Shaping an antibody against a Bacteroidales redox protein

A protein surface that mixes oily and charged side chains asks two things of a binder: to shield the hydrocarbon from water, and to leave every polar group with a partner, whether protein or solvent. The site considered here, on putative redox-active disulfide protein 2 from Bacteroidales, posed that problem. Leucines, valines and tyrosines lay among glutamates and lysine, spread over helices, strands and loops.

The target sequence was: MNIMVIGAGCSACSLLYNNTVMAAQELGIDTEIVFEHDISKGLAYEVLQLPALIINDKVAAYGKDLSVDKVKKILEEYV

The starting antibody Fv was: VH: EVQLQQSGAELVKPGASVKLSCTASGFTSTFALFHWVKQRPEQGLEWIGRIYLYDGKTKYDPKFQGKATITADTSSNSAYLQLSSLTSEDTAVYYCSRNDLFDPGWYWGQGTLVTVSA VL: DIQMTQSPSSLSASLGGKVTITCKASQDIRNFIAWYQHKPGKGPRLLIHYLDSLQPGIPSRFSGSGSGRDYSFSISNLEPEDIATYYCLQSYGIFTFGGGTKLEIK

Predicted structure:
Amino acid sequence: MNIMVIGAGCSACSLLYNNTVMAAQELGIDTEIVFEHDISKGLAYEVLQLPALIINDKVAAYGKDLSVDKVKKILEEYV
Amino acid sequence: EVQLQQSGAELVKPGASVKLSCTASGFTSTFALFHWVKQRPEQGLEWIGRIYLYDGKTKYDPKFQGKATITADTSSNSAYLQLSSLTSEDTAVYYCSRNDLFDPGWYWGQGTLVTVSA
Amino acid sequence: DIQMTQSPSSLSASLGGKVTITCKASQDIRNFIAWYQHKPGKGPRLLIHYLDSLQPGIPSRFSGSGSGRDYSFSISNLEPEDIATYYCLQSYGIFTFGGGTKLEIK
């Protein structure tokens, strides 16, 4: 399992990254969460909106409304 | 705030090609996508494909491979849909839409009617 | 290709009332669903994306819900401006629209 957050370092992007780190910790997932800041690399994953959560090289979720609980629910589908 | 203006209606003969345009105005960025959507008379909506404005990369519904070609011009904030080898099945209203990667806004043009008639 | 089966195809309701429209996907689309309003002579208008995220300026009387393959869209406190055809769209794979629901106000 690989986990990445793509974003330009804006507050919404950092919030998704931090929420993903917290969600992974609460689930006992010890995979390092990559925070990718190069937007052009995000285009290879066919993102439609940023920030985006990428799991196993595919967009799993996007947007600024992803709370820790929402991210936990998403991550549980991949465990 | 962002407005999409599409080119005017087209009346074309079978076997010809047509190129439709869509230009965005207002606050815009290069981190955007243009999409094209087809609606045949009294039918639903079909997604044709999209283009990233930043790098020009496209993706198409396989049903439109070889029929549709999507291009963009970053300097004019415009996208184009070329339809080739036209048949009566290509008679439809064609919509463009645009979204920015960092802006939740998602905008649509007014549509362009293409009529393929002998 | 992911098919979206939208129901009902037409719907009649009263001002101030509530309607619910459903879309069933041919496979799990992981909440990658959007809802559009389309009025004659105009381009479609995005109301909701990614399951339940309202677009800017869209009132909260529009809502979306669901999971897996089964999704719902509701309009409460119906207004005359809500007369339109509504479409779901899945964006998990190659984008596909539902067949549409024509809403009438009686």

Nothing was measured in a lab: every structure and outcome here was computed by prediction. Residues are numbered sequentially along each chain, not by an antibody scheme.

In the starting model, the heavy chain covered target Ile39 and Leu43 in a helix, along with the target loop from Glu46 to Leu50. The light chain lay against the target strand from Val59 to Tyr62 and also reached target Leu48, Glu77 and Tyr78. Each step below was made on, and compared with, the best design up to that point, called the working design. Mutations were carried forward only when the prediction improved.

1. The heavy-chain Leu101→Asn + light-chain Tyr92→Leu variant was predicted to bind the target far worse. Heavy-chain Leu101, in CDR-H3, had nestled against target Val47, Leu48 and Leu50, with a backbone-to-backbone hydrogen bond to the last, whereas light-chain Tyr92 had only grazed target Lys58. The variant could not be placed reliably on the target, so its contacts were unknown. A polar amide in that oily patch was the likelier culprit, although the mutations were not separated.

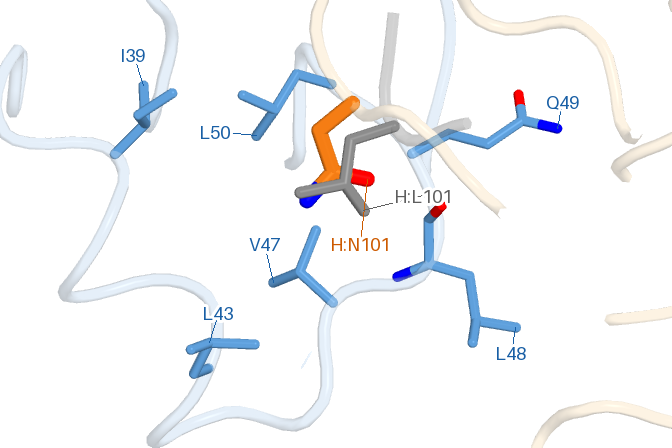
Heavy-chain Leu101→Asn, with the old side chain in gray, the new one in orange, and target Ile39, Leu43, Val47, Leu48, Gln49 and Leu50 in blue. Throughout, dashed lines are the polar contacts of just the one model drawn; only those that persist from model to model count as bonds in the text.

2. Following heavy-chain Asp103→Trp + light-chain Phe95→Leu, predicted affinity stayed near that of the working design. Heavy-chain Asp103 had only brushed target Gln49, and the tryptophan found no lasting partner. In CDR-L3, light-chain Leu95 kept little of the phenylalanine's contact with target Leu48. Elsewhere, heavy-chain Leu101 gained contact with target Gln49, while light-chain His49 lost its hydrogen bond to target Tyr62. Neither original side chain appeared essential.

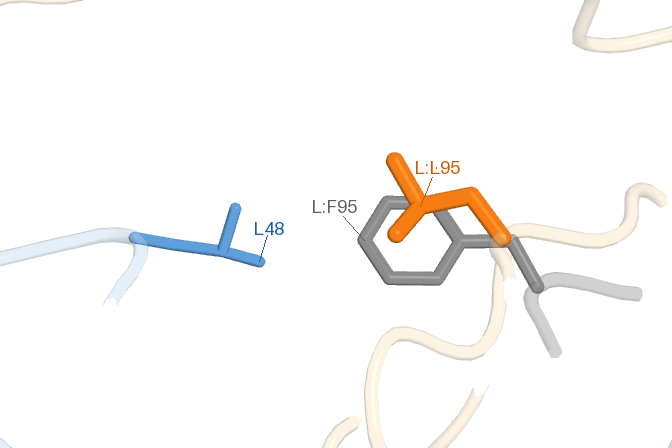
Light-chain Phe95→Leu beside target Leu48.

3. Light-chain Ser91→Ile likely favored complex formation, according to the prediction. This CDR-L3 serine had scarcely reached target Leu48, but isoleucine packed against it, plausibly shielding the leucine better than a small hydroxyl group could. Light-chain Tyr50 also traded its contact with target Ala61 for packing and a hydrogen bond with target Gln49, and light-chain His49 lost its bond to target Tyr62. The mutation joined the working design.

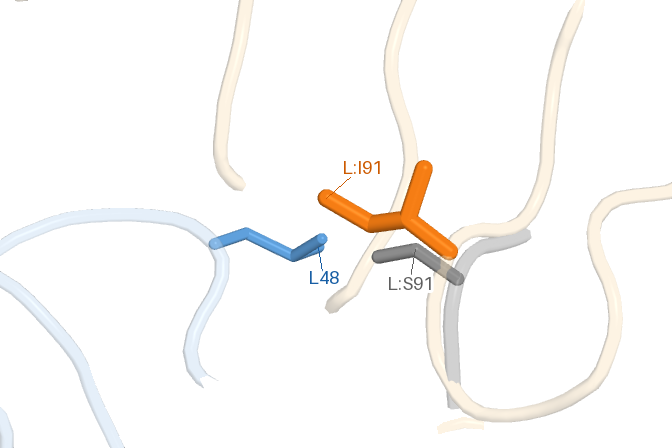
Light-chain Ser91→Ile beside target Leu48.

4. Put simply, light-chain His49→Tyr was predicted to make the antibody stick less tightly. This framework histidine had no stable target contact in the working design, and tyrosine reached target Gln49. However, neighboring light-chain Tyr50 lost its hold on target Gln49 and Tyr62, regaining only target Ala61. The larger ring seemed to gain its contact at its neighbor's expense.

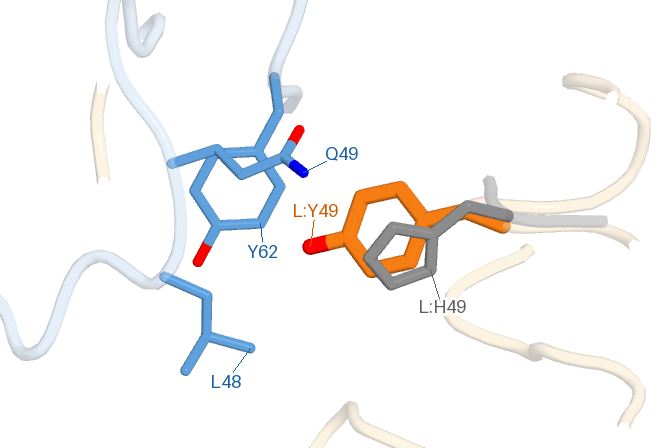
Light-chain His49→Tyr with target Leu48, Gln49 and Tyr62.

5. The light-chain His49→Tyr + light-chain Tyr92→Trp variant was computed to bind worse. In CDR-L3, tryptophan turned a glancing contact with target Lys58 into packing and a backbone hydrogen bond. Light-chain Tyr49 again settled on target Gln49, and light-chain Tyr50 again let go of target Gln49 and Tyr62. Whatever the tryptophan offered, it did not rescue a design carrying the framework mutation.

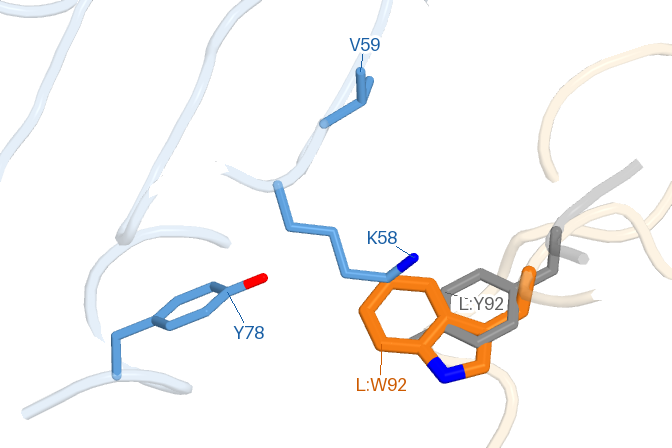
Light-chain Tyr92→Trp with target Lys58, Val59 and Tyr78.

6. After heavy-chain Tyr52→Asp, predicted affinity fell steeply relative to the working design. The CDR-H2 tyrosine had lain across target Leu43 and Glu46 and hydrogen-bonded to the backbone of target Val47. Aspartate kept only the leucine contact, and hydrogen bonds from light-chain Arg30 to target Tyr78 and light-chain Tyr50 to target Gln49 also disappeared. The short side chain probably lacked the tyrosine's reach, and its negative charge near target Glu46 may have added repulsion.

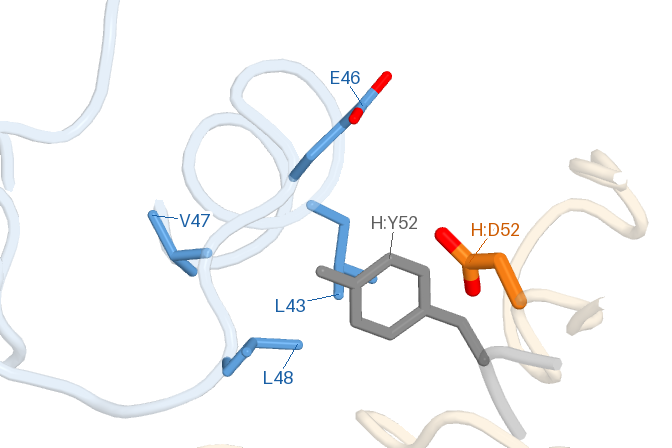
Heavy-chain Tyr52→Asp with target Leu43, Glu46, Val47 and Leu48.

7. In the model, light-chain Tyr50→Arg + light-chain Ile91→Val likely left complex formation about unchanged. The CDR-L2 arginine gave up the tyrosine's contacts with target Gln49, but stayed against target Tyr62, hydrogen-bonded to its backbone and formed a salt bridge with target Asp65. Valine, like isoleucine, rested on target Leu48. The new polar links brought no net gain, perhaps because charged groups must shed water to pair, and neither mutation was kept.

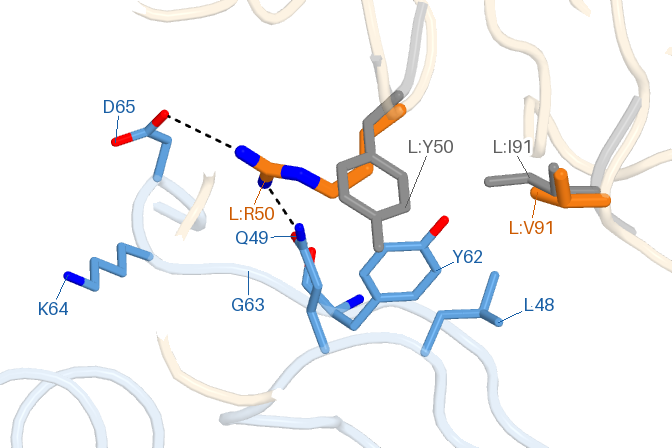
Light-chain Tyr50→Arg + light-chain Ile91→Val with target Leu48, Gln49 and Tyr62 through Asp65.

8. In plain terms, light-chain Ile91→Trp was expected to loosen the antibody's grip. Tryptophan preserved the contact with target Leu48 and extended to target Tyr62, while light-chain Tyr50 lost its packing and hydrogen bond with target Gln49. The broad, rigid indole may have crowded a space better suited to a compact branched side chain. Touching more of the target did not mean fitting it better.

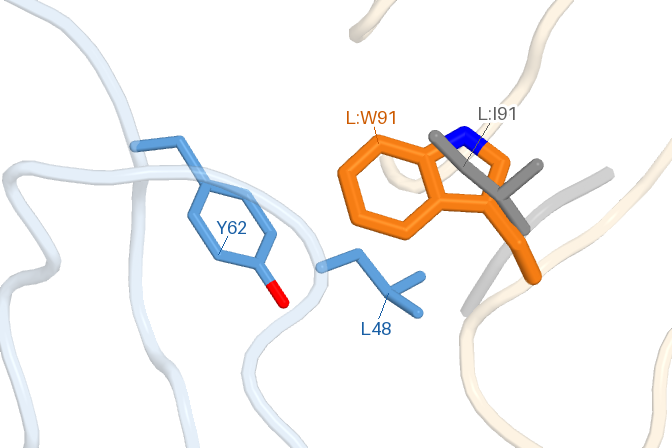
Light-chain Ile91→Trp with target Leu48 and Tyr62.

9. The heavy-chain Tyr52→Ile + light-chain Phe95→Ile variant was predicted to bind far worse. Like aspartate, heavy-chain Ile52 retained target Leu43 but lost target Glu46 and the bond to target Val47. Light-chain Ile95 came away from target Leu48, and light-chain Tyr50 from target Gln49 and Tyr62, although heavy-chain Leu101 picked up target Leu43. Together with step 6, this suggested that hydrophobicity alone could not replace the heavy-chain tyrosine, though the second mutation may have shared the blame.

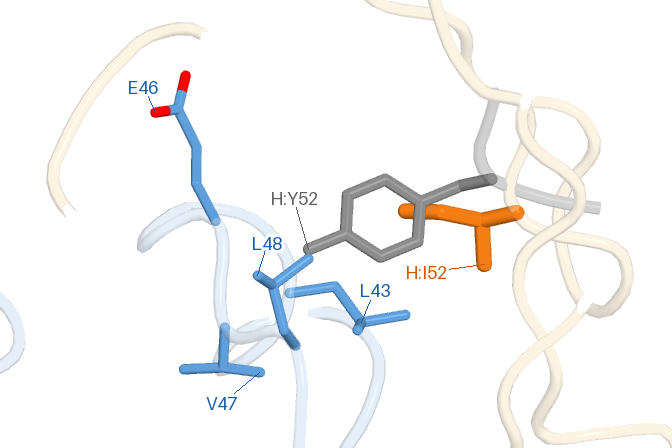
Heavy-chain Tyr52→Ile with target Leu43, Glu46, Val47 and Leu48.

10. With heavy-chain Arg50→Leu + heavy-chain Phe102→Trp, computed affinity decreased from that of the working design. The CDR-H3 tryptophan kept the phenylalanine's contacts with target Ala8, Ile39 and Leu50 and added target Gly7 and Cys13. The CDR-H2 leucine made no stable contact and removed a positive charge that had sat loosely beside target Glu46. Light-chain His49 returned to target Tyr62 as light-chain Tyr50 left target Gln49. Either lost charge or added bulk could have been responsible.

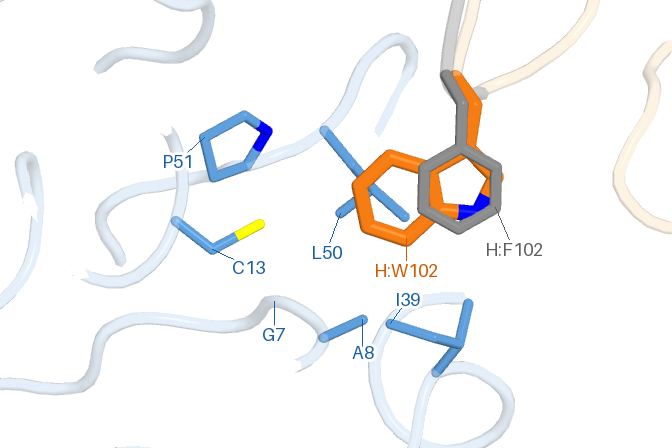
Heavy-chain Phe102→Trp with target Gly7, Ala8, Cys13, Ile39, Leu50 and Pro51.

11. Heavy-chain Phe31→Leu + light-chain Ile91→Ser likely disfavored formation of the modelled complex. The CDR-H1 leucine only skimmed target Ile39, where phenylalanine had packed, and serine fell back to a marginal contact with target Leu48. Light-chain Tyr50 also released target Gln49. Since undoing step 3 could have explained the decline by itself, the cost of losing the heavy-chain ring remained uncertain.

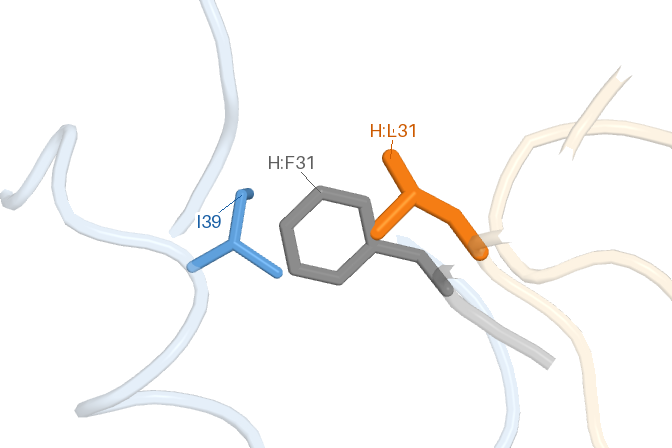
Heavy-chain Phe31→Leu beside target Ile39.

12. Put simply, heavy-chain Asp103→Glu was predicted to leave the antibody sticking much as before. In the working design, this CDR-H3 aspartate made a backbone hydrogen bond to target Gln49. Glutamate hardly met that glutamine, but heavy-chain Leu101 gained contact with it. As in step 2, the position seemed tolerant of a different side chain, and aspartate stayed.

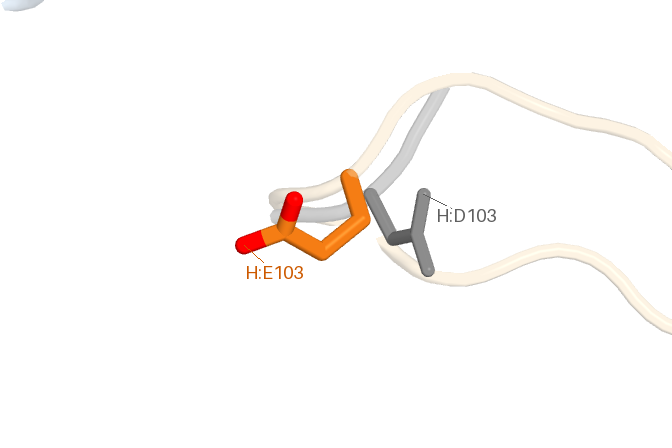
Heavy-chain Asp103→Glu, with no target residue near enough to be drawn.

13. The light-chain Tyr50→Leu + light-chain Leu54→Val variant was predicted to bind better. In CDR-L2, light-chain Leu50 stayed against target Tyr62 and gave up target Gln49, which now hydrogen-bonded to light-chain His49. Light-chain position 54 had no lasting target contact before or after. One reading was that leucine covered the aromatic ring while leaving histidine room to satisfy the amide, but an indirect effect of the valine could not be excluded. Both mutations entered the working design.

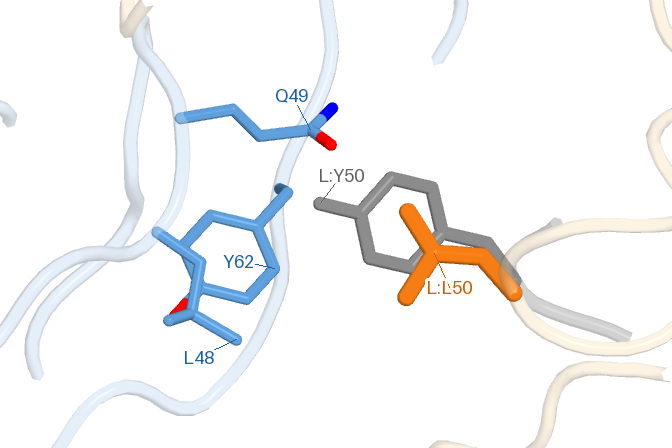
Light-chain Tyr50→Leu with target Leu48, Gln49 and Tyr62.

14. Following heavy-chain Leu33→Phe, predicted affinity dropped below that of the new working design. The CDR-H1 leucine had lightly touched target Val47 and Leu48. Phenylalanine packed against the latter, as did heavy-chain Arg50, and heavy-chain Leu101 reached target Gln49. But heavy-chain Tyr52 lost target Glu46 and its bond to target Val47, while heavy-chain Tyr54 left target Leu43. Filling the gap apparently disturbed more valuable contacts nearby.

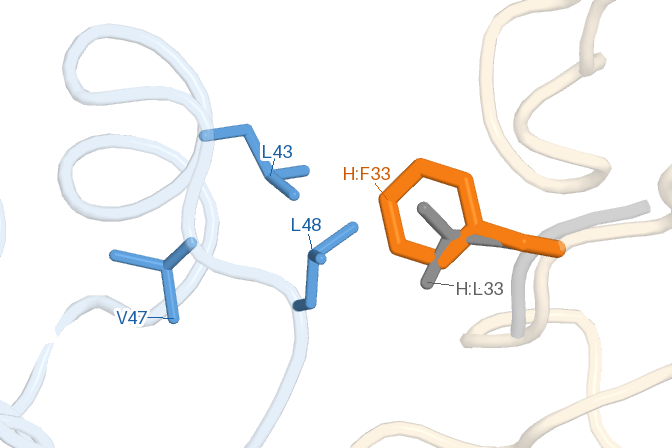
Heavy-chain Leu33→Phe with target Leu43, Val47 and Leu48.

15. Light-chain Phe32→Ala was predicted to disfavor complex formation strongly. The CDR-L1 ring had stretched along target Val59, Ala60, Ala61 and Tyr62, whereas alanine's methyl group kept hold of none of them. No other contacts changed, which made this an unusually clean comparison: the ring most likely served as an anchor on the target strand.

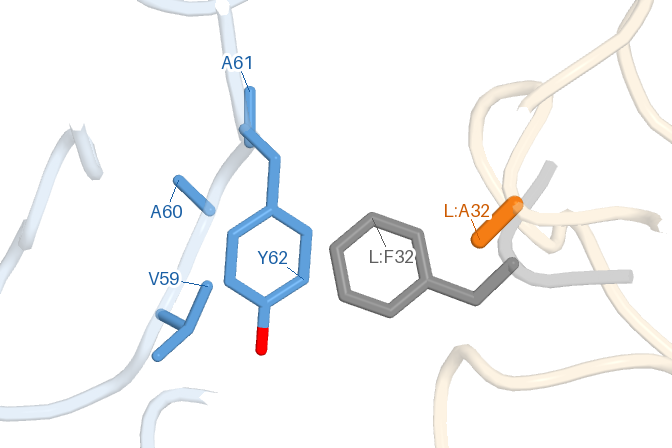
Light-chain Phe32→Ala with target Val59, Ala60, Ala61 and Tyr62.

16. In short, light-chain Phe95→Leu was expected to leave the antibody's grip about as tight. As in step 2, packing against target Leu48 dwindled to a slight touch, and heavy-chain Leu101 gained contact with target Gln49. Made alone, the mutation suggested that this ring contributed little or was easily compensated for. The working design kept phenylalanine.

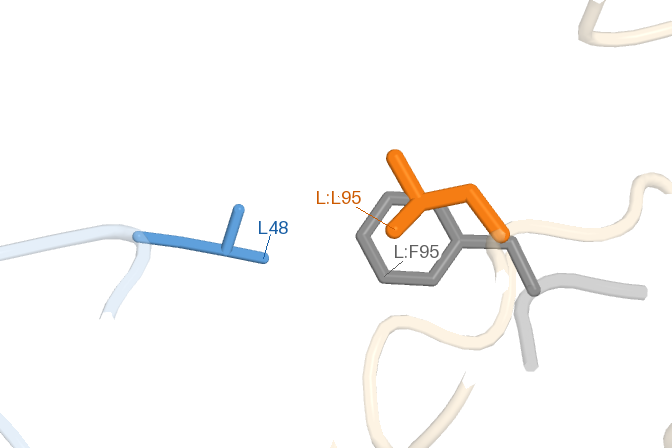
Light-chain Phe95→Leu next to target Leu48.

17. The light-chain Ile91→Ser variant was computed to bind worse. Serine made no stable contact where isoleucine had covered target Leu48. Light-chain Phe32 lost target Tyr62, and light-chain His49 exchanged its hydrogen bond to target Gln49 for contact with that tyrosine. The isoleucine therefore still mattered after CDR-L2 had changed, perhaps by positioning its neighbors as well as through its own packing.

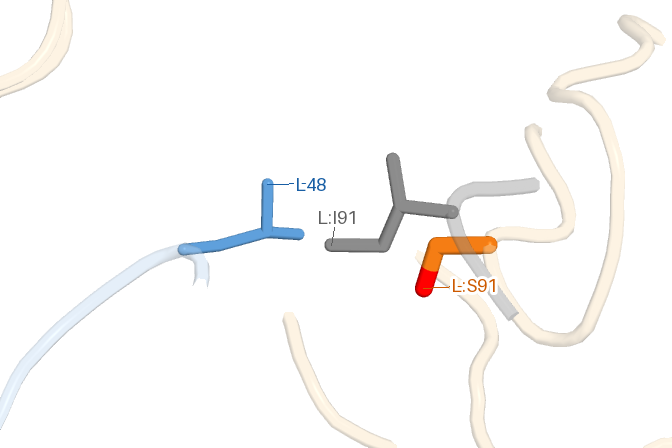
Light-chain Ile91→Ser next to target Leu48.

The best design overall came from step 13 and carried light-chain Tyr50→Leu + light-chain Leu54→Val + light-chain Ser91→Ile, with the heavy chain unchanged. It was predicted to bind far better than the start, although confidence in its modelled interface was only moderate.

Its sequence was: VH: EVQLQQSGAELVKPGASVKLSCTASGFTSTFALFHWVKQRPEQGLEWIGRIYLYDGKTKYDPKFQGKATITADTSSNSAYLQLSSLTSEDTAVYYCSRNDLFDPGWYWGQGTLVTVSA VL: DIQMTQSPSSLSASLGGKVTITCKASQDIRNFIAWYQHKPGKGPRLLIHLLDSVQPGIPSRFSGSGSGRDYSFSISNLEPEDIATYYCLQIYGIFTFGGGTKLEIK

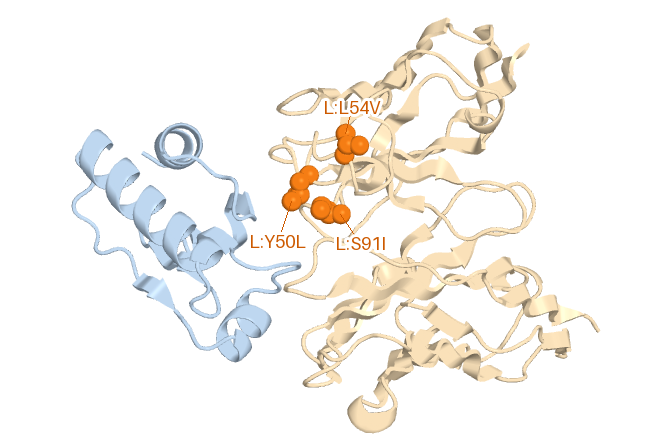
The whole final complex, with the target in pale blue, the antibody in pale orange and the side chains that differ from the start as orange spheres.

The predictions favored hydrophobic cover for both the target's Glu46 to Leu50 loop and its Val59 to Tyr62 strand. Single mutations gave the firmest support to heavy-chain Tyr52, whose ring and hydroxyl suited the loop, to a broad ring at light-chain position 32 along the strand, and to a medium-sized branched side chain at light-chain position 91 against target Leu48. Paired mutations pointed less surely to leucine at heavy-chain position 101 on the loop and at light-chain position 50 beside target Tyr62. Around this core, the final model paired heavy-chain Arg50 and Lys59 with target Glu46, light-chain Arg30 with target Glu77, and light-chain His49 with target Gln49, though the individual worth of these links was not established.

Heavy-chain position 103 tolerated change, and light-chain position 95 accepted leucine. The predictions argued against shrinking the aromatic anchors, and against adding bulk at heavy-chain position 33 or light-chain positions 49 and 91, where larger rings gained contacts while their neighbors lost them. They favored side chains just large enough to cover the target's oily groups while leaving the surrounding hydrogen bonds room to form.